# A nanobody against a bacterial nucleotidyltransferase domain-containing protein

A lone cysteine, set in a helix among acidic residues, marked the site on this target, a bacterial nucleotidyltransferase domain-containing protein. The binder was a nanobody. All structures and binding outcomes here were computed rather than measured.

Target sequence: MDIESIKNIVAQWADSEPLVTKAYIFGSRARGDYRKDSDLDVAIEIEMEPGDESKLATWLCEKQGLEESLSRLIPYDLQLEYLNGDETPNVLSGVERESRPGKTGQWHK

Starting nanobody: DVQLQASGGGSVQAGGSLRLSCVASQNLDTFSNVGWYRQVPGSQRERVALIGSDFIYYAGSVEGRFTISRDNAKNSIYLQMNNLKPEDSAVYYCRAYLGERYWGQGTQVTVSS

Modelled complex:
Amino acid sequence: MDIESIKNIVAQWADSEPLVTKAYIFGSRARGDYRKDSDLDVAIEIEMEPGDESKLATWLCEKQGLEESLSRLIPYDLQLEYLNGDETPNVLSGVERESRPGKTGQWHK
Amino acid sequence: DVQLQASGGGSVQAGGSLRLSCVASQNLDTFSNVGWYRQVPGSQRERVALIGSDFIYYAGSVEGRFTISRDNAKNSIYLQMNNLKPEDSAVYYCRAYLGERYWGQGTQVTVSS
């Protein structure tokens, strides 16, 4: 499956998820240096669910369901990551490296 | 298609207790998570409690007073609500997640001072 098809699947999935506000494809598949069995790395920004104390609490509650719903649509092992600016520095750094000119897999709601 | 039916609402005085039940149309282990939400007219529906595969979550406003549980043999999810307060008055909904969100019909809880 090429990167453009993966991008369209992730975009449609993100649009269907009320909590997801932004999604990013990063890692080897975004760079183009992936192997056949490489994971798909996706980072998401989310809204806080009403009633939760933080976005992190929302992420911890929703992570497994979101992972399972996206995993059904793609033929790769999924690594779904939570992105919240400087509170998630490792994920932020990974996304920023992969967002160089000519990289793909970023969209907003 | 997932169907959920909530029941057990009613009227109680502050300090009282109620137990809500929700029956699912399929085995609870098929869901990524199951839980309870509540809504006051004019406000957004908010999370109250959630059970996932390896966690239980409670909203801060109900922690220590409410207990979520499940009975897989009966495909049922429960919310034991103790020391109820007037601000707990709402329509309560159960939710299950399986690829998308499925909602039960609401059951009214009214707590009078």

Numbering runs sequentially along each chain, without an antibody scheme. In the starting model, target Cys61 lay against the binder's framework Arg47 and its CDR2 residues Leu50, Phe55 and Tyr57. Next door, target Glu62 formed salt bridges with binder Arg47 and with Arg95 and Arg101 of CDR3. Each trial mutated the working design, meaning the best design so far, and was compared with it.

## Trial 1: Tyr57→Pro and Leu98→Met

With Tyr57→Pro and Leu98→Met, the binder's predicted hold on the target loosened sharply. Binder Tyr57 had rested against target Asp52 and Cys61, hydrogen bonding to Asp52 and the Gly51 backbone, while Leu98 in CDR3 only grazed target Arg72. The variant could not be placed reliably. Proline lacks tyrosine's aromatic ring and hydroxyl and constrains the backbone, making it the likelier cause, though neither mutation was tested alone.

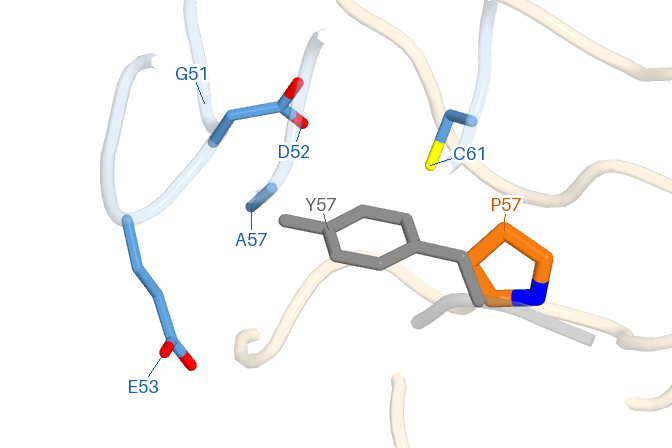
Tyr57→Pro, with the old side chain in gray, the new in orange, and target residues including Gly51, Asp52 and Cys61 in blue. Here and below, any dashes link polar atoms that lie close in one sampled model; the description keeps to bonds found in a majority of the models.

## Trial 2: Ser53→Pro and Tyr57→Arg

Bearing Ser53→Pro and Tyr57→Arg, the binder was predicted to bind with about the same strength. In CDR2, Pro53 traded serine's hydrogen bond to target Gln64 for packing. Arg57 gave up tyrosine's hydrogen bonds but lay against target Leu60 and Cys61, suggesting that a long side chain could partly replace the ring. Neither mutation was kept.

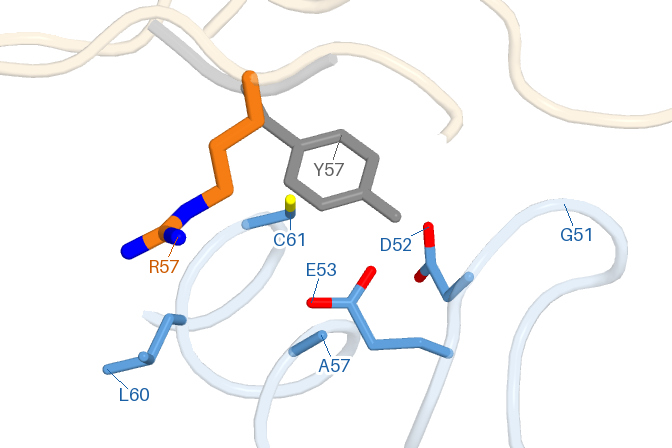
Tyr57→Arg, shown with target Asp52, Leu60 and Cys61.

## Trial 3: Arg95→Tyr and Leu98→Arg

When the binder carried Arg95→Tyr and Leu98→Arg, its predicted affinity fell. The salt bridge from Arg95 to target Glu62 disappeared, and neither new side chain found a lasting partner. Binder Arg101 gained a salt bridge to target Glu49, but some framework packing on target Glu49 and Pro50 was lost. An arginine elsewhere in CDR3 apparently could not replace one positioned beside Glu62.

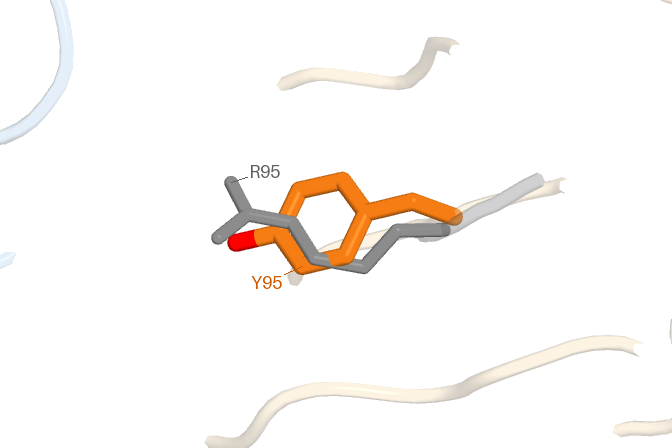
Arg95→Tyr, with the old binder laid onto the new pose and no target residue near enough to draw.

## Trial 4: Ser53→Thr and Arg101→Trp

Computed binding strength for the Ser53→Thr and Arg101→Trp variant was lower than for the working design. Binder Arg101 had formed salt bridges with target Glu17 and Glu62, whereas tryptophan merely brushed target Cys61 and Glu62. Thr53 lost the hydrogen bond to target Gln64, and binder Ser32 switched its own from target Glu68 to Gln64. Losing the charge pairing was a plausible cause, although the two mutations were not separated.

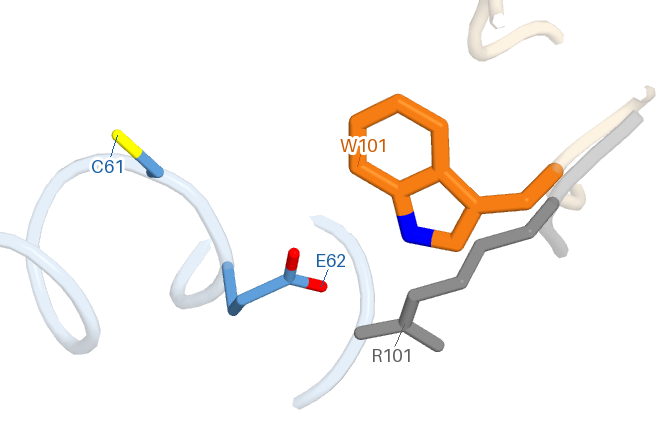
Arg101→Trp beside target Cys61 and Glu62, with the old binder laid onto the new pose.

## Trial 5: Ser53→Gln and Tyr97→Gln

Due to Ser53→Gln and Tyr97→Gln, the modelled interaction was severely undermined. Tyr97 in CDR3 had packed against target Gly65 and Ser69 and hydrogen bonded to Glu17 and Ser69, while binder Ser53 had bonded to target Gln64. No dependable complex emerged. A glycine leaves a shallow patch on a helix, which a flat ring probably covered better than flexible glutamine could.

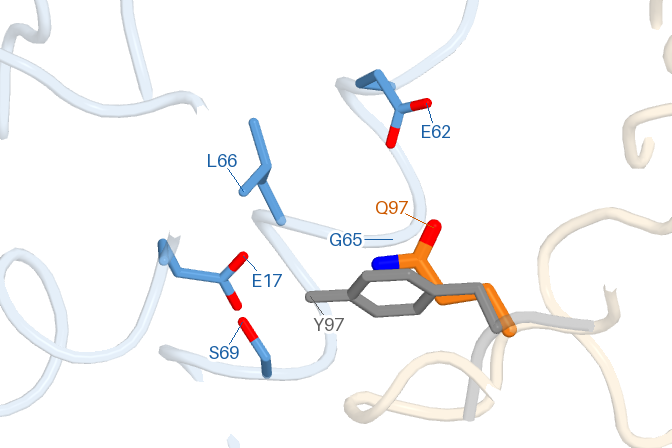
Tyr97→Gln, shown with target Glu17, Gly65 and Ser69.

## Trial 6: Ser32→Arg

With Ser32→Arg alone, the predicted hold weakened greatly. Ser32 in CDR1 had hydrogen bonded to target Glu68, and with arginine there the binder's position became uncertain. A positive charge might seem suited to a nearby glutamate, but there was probably too little room for so long a side chain against the helix.

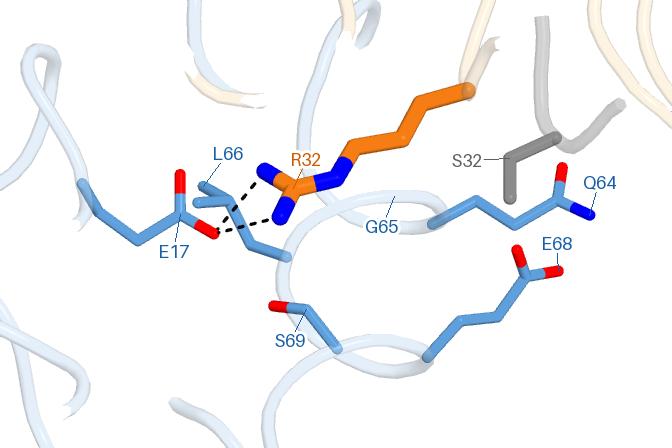
Ser32→Arg, shown with target Gln64, Gly65 and Glu68.

## Trial 7: Ser53→Gly

Bearing Ser53→Gly, the binder was predicted to bind more strongly. Glycine surrendered the hydrogen bond to target Gln64 and scarcely reached it. Meanwhile, binder Phe55 gained packing on target Leu60, and binder Tyr57 lost its hydrogen bond to target Asp52. The contacts did not fully explain the gain, but a smaller, more flexible residue may have let CDR2 settle better. Gly53 entered the working design.

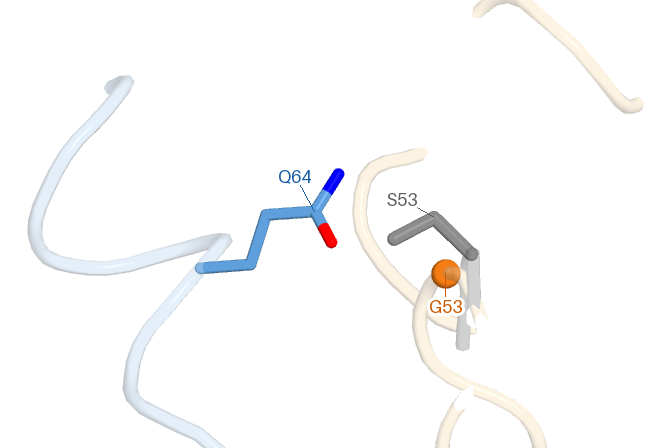
Ser53→Gly beside target Gln64.

## Trial 8: Asp29→Leu and Arg101→Glu

When the binder carried Asp29→Leu and Arg101→Glu, its expected affinity dropped steeply. Asp29 in CDR1 had made no consistent contact, whereas Arg101 had paired with target Glu17 and Glu62. The variant gave no trustworthy arrangement to inspect, but repulsion between the new glutamate and those acids was the natural inference.

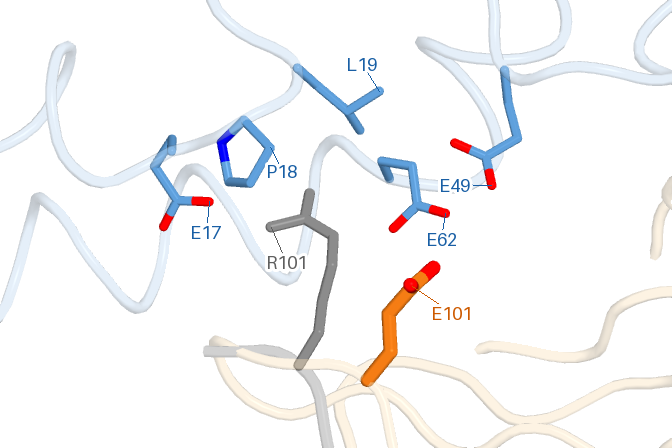
Arg101→Glu, shown with target Glu17, Glu49 and Glu62.

## Trial 9: Gly52→Trp and Tyr97→Thr

Predicted binding for the Gly52→Trp and Tyr97→Thr variant was far weaker than for the working design. Gly52 in CDR2 had lightly touched target Gln64, and binder Tyr97 had covered target Gly65 while bonding to Glu17. The new complex was too uncertain to read. Tryptophan may have crowded the helix, threonine may have left it uncovered, or both.

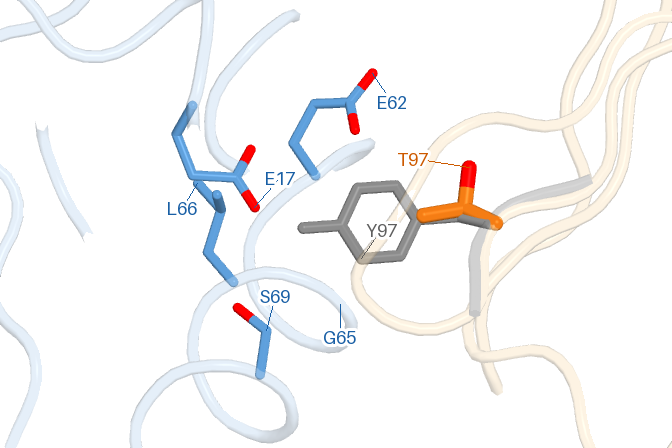
Tyr97→Thr near target Glu17, Gly65 and Ser69, with the variant laid onto the earlier design's pose.

## Trial 10: Ser32→Arg and Leu98→His

Owing to Ser32→Arg and Leu98→His, the computed interaction was badly weakened. Binder Ser32 had bonded to target Glu68, and Leu98 had skimmed target Arg72, but the variant had no reliable placement. Arg32 had done similar damage alone, so it probably sufficed here, and histidine offered no rescue.

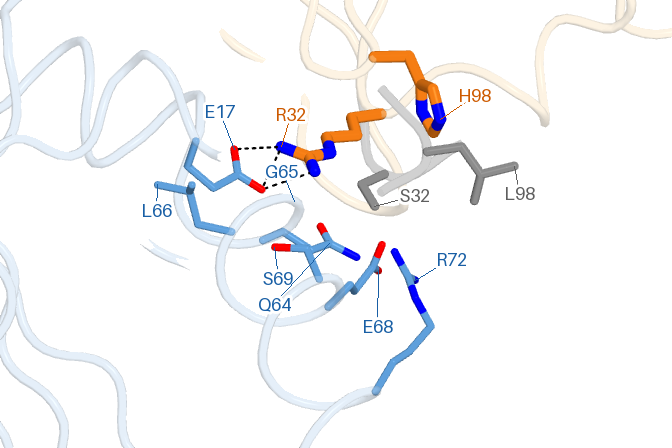
Ser32→Arg and Leu98→His, shown with target Gln64, Glu68 and Arg72.

## Trial 11: Tyr57→Thr

With Tyr57→Thr, the modelled hold became much looser. In the working design, binder Tyr57 had hydrogen bonded to the backbone of target Gly51 and Glu53 and packed against Asp52 and Cys61. The variant could not be positioned with confidence. Threonine also has a hydroxyl, but it was presumably too short to span the target's loop and helix.

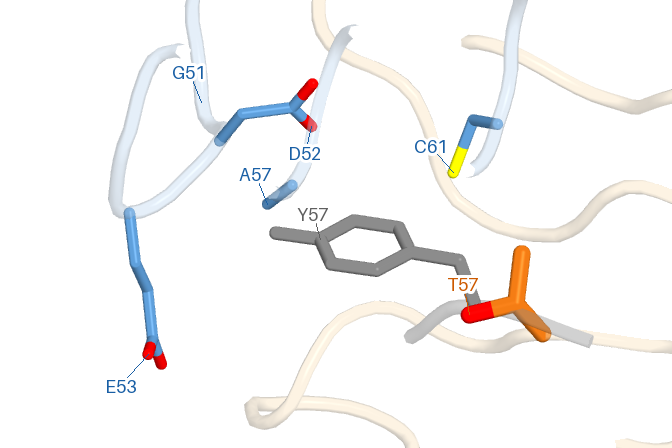
Tyr57→Thr, shown with target Gly51, Asp52, Glu53 and Cys61.

## Trial 12: Ser32→Ala and Tyr57→His

Bearing Ser32→Ala and Tyr57→His, the binder bound more strongly in the prediction. Ala32 exchanged the hydrogen bond to target Glu68 for packing on Gln64. His57 kept the contact with target Cys61 and hydrogen bonded to Glu53, while giving up Gly51 and Asp52. Alanine stayed small, and histidine offered a polar ring with more reach than threonine, so either could have helped. Both were carried forward.

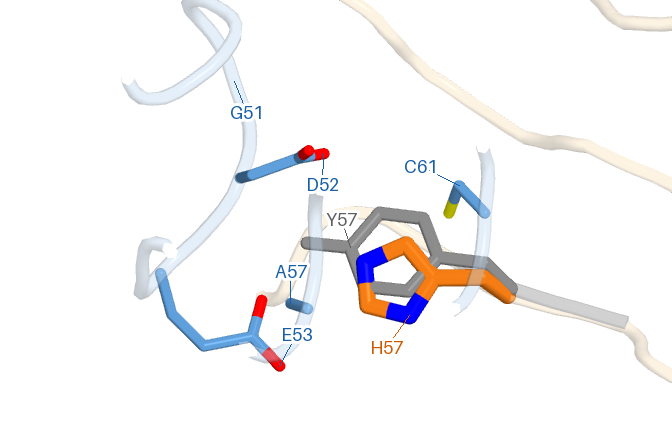
Tyr57→His, shown with target Asp52, Glu53 and Cys61.

## Trial 13: Asn33→Asp and Arg95→Phe

Once the binder carried Asn33→Asp and Arg95→Phe, its predicted affinity plunged. Asn33 in CDR1 had made glancing contact with target Cys61, Glu62 and Gly65, and binder Arg95 had paired with Glu62. No credible complex remained. Removing a positive charge while adding a negative one probably made this surface inhospitable to the target's glutamate.

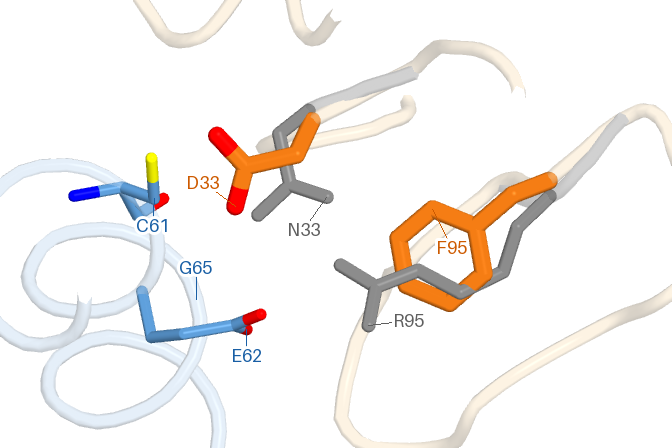
Asn33→Asp and Arg95→Phe near target Cys61, Glu62 and Gly65, with the variant laid onto the earlier design's pose.

## Trial 14: Gly52→Ser and Gly99→Tyr

Computed binding strength for the Gly52→Ser and Gly99→Tyr variant was higher than for the working design. Gly99 in CDR3 had hardly reached target Glu17, Ser69 and Arg72, whereas tyrosine packed against Glu68 and Arg72. Binder Ser52 only grazed target Cys61 and Gln64, and binder Tyr97 lost a hydrogen bond to target Ser69. Long charged side chains offer hydrocarbon stems for a ring to rest on, which may explain the gain, though Tyr99 was never tested alone. Both mutations joined the working design.

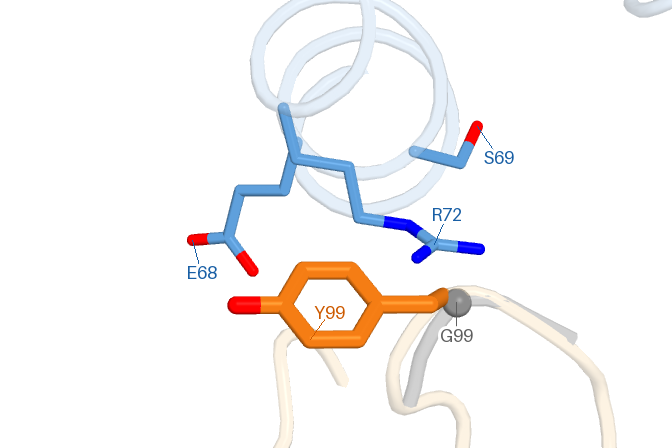
Gly99→Tyr, shown with target Glu68, Ser69 and Arg72.

## Trial 15: Phe55→Val and Tyr97→Phe

After Phe55→Val and Tyr97→Phe, the predicted interaction was essentially undisturbed. Val55 retained only a faint contact with target Leu60, where phenylalanine had packed against Leu60 and Cys61. Phe97 lost the hydrogen bond to target Glu17 but still covered Gly65, and binder Asn33 gained a bond to target Glu62. This suggested that the ring at position 97 mattered more than its hydroxyl. The pair was not adopted.

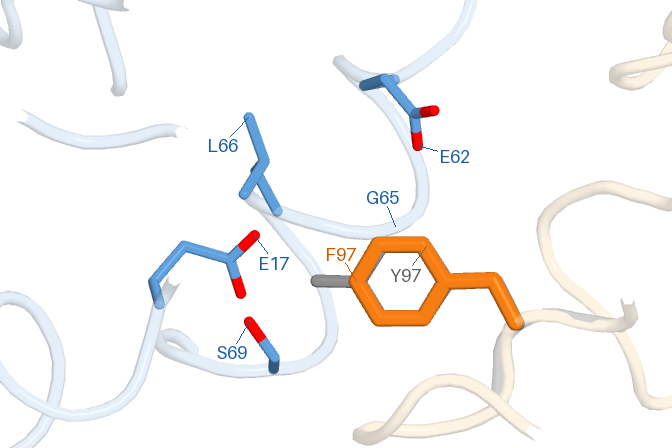
Tyr97→Phe, shown with target Glu17, Glu62 and Gly65.

## Trial 16: Arg95→Lys and Arg101→Lys

With Arg95→Lys and Arg101→Lys, the predicted hold loosened drastically. Lys95 preserved the salt bridge to target Glu62, but Lys101 lost those to target Glu17 and Glu62 and only brushed Glu49. Charge alone was apparently insufficient. Arginine's broad guanidinium group can bridge neighbouring carboxylates more readily than lysine's compact amine.

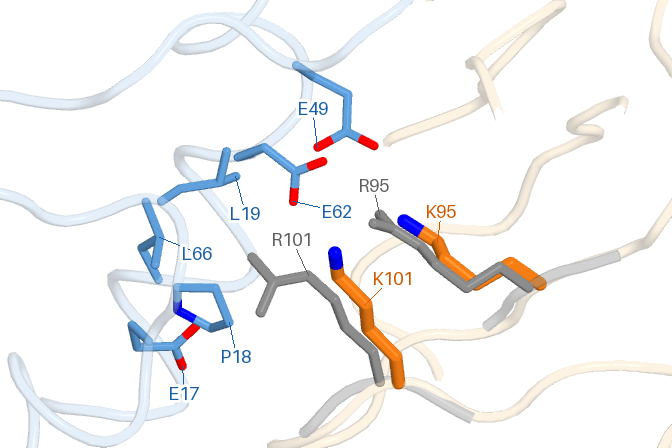
Arg101→Lys and Arg95→Lys, shown with target Glu17, Glu49 and Glu62.

## Trial 17: Ala32→Val and Ala59→Leu

Bearing Ala32→Val and Ala59→Leu, the binder was predicted to bind far less strongly. Val32 extended its packing from target Gln64 to Gly65 and Glu68, Leu59 in CDR2 turned a slight contact with target Gly51 into packing, and binder Ser52 gained a hydrogen bond to target Gln64. However, binder Arg47 lost its backbone hydrogen bond with target Pro50. Despite the new contacts, the added bulk may have wedged the framework away from the target's loop.

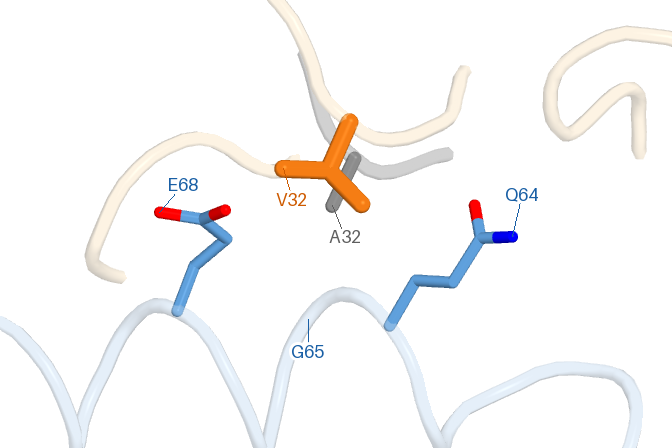
Ala32→Val, shown with target Gln64, Gly65 and Glu68.

## Trial 18: Ser52→Lys and Tyr97→Pro

When the binder carried Ser52→Lys and Tyr97→Pro, its computed affinity fell sharply. Binder Ser52 had lightly touched target Cys61 and Gln64, and Tyr97 had engaged target Glu17 and Gly65. The variant's placement was unresolved. Proline removed the aromatic ring and may have distorted CDR3, while lysine may have been too large for its position.

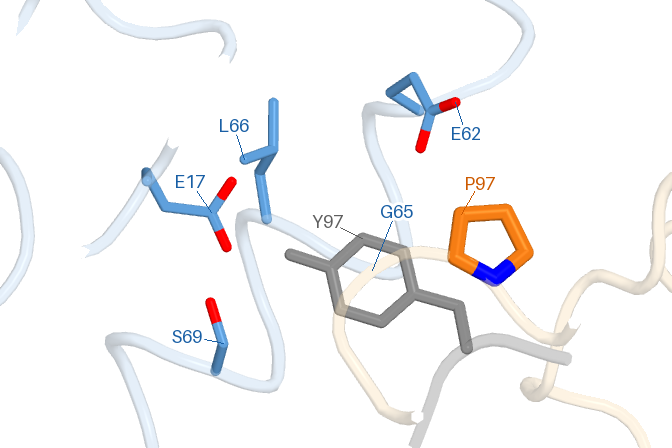
Tyr97→Pro near target Glu17, Gly65 and Ser69, with the variant laid onto the earlier design's pose.

## The final design

The best design came from trial 14 and combined Ser32→Ala, Gly52→Ser, Ser53→Gly, Tyr57→His and Gly99→Tyr. Its predicted binding was far better than that of the starting nanobody, and its interface was modelled with confidence.

Final sequence: DVQLQASGGGSVQAGGSLRLSCVASQNLDTFANVGWYRQVPGSQRERVALISGDFIHYAGSVEGRFTISRDNAKNSIYLQMNNLKPEDSAVYYCRAYLYERYWGQGTQVTVSS

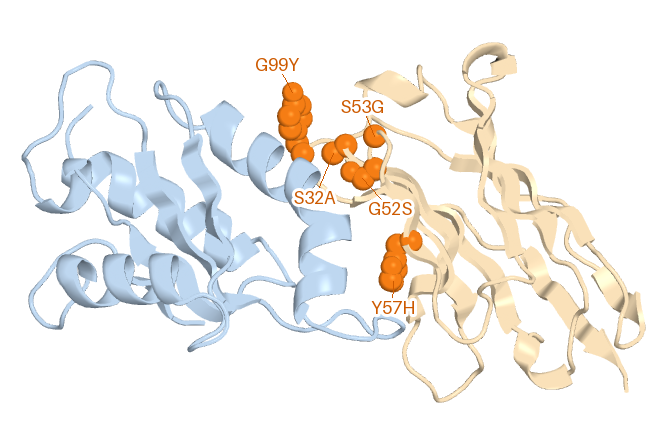
The whole final complex, with the target pale blue, the binder pale orange and the side chains that differ from the start as orange spheres.

## What this target wants from a binder

The predictions favored arginines at binder positions 95 and 101, facing target Glu62, with Arg101 also reaching Glu17. They favored an aromatic ring at binder position 97 over target Gly65, and a side chain at 57 able to reach target Cys61: histidine in the best design, though tyrosine and arginine also made that contact. Small residues suited binder positions 32, 52 and 53, and Tyr99 extended the interface to target Glu68 and Arg72. Framework Arg47 was never mutated, but its salt bridges to target Asp52 and Glu62 and its backbone bond to Pro50 looked worth preserving.

The predictions disfavored arginine at binder position 32 and threonine at 57, each tested alone. With less certainty, because the mutations came in pairs, they also argued against replacing Arg101 even with lysine, placing acids near target Glu62, putting proline at binder position 57, removing the aromatic ring at 97, and adding bulk at 32, 52 or 59.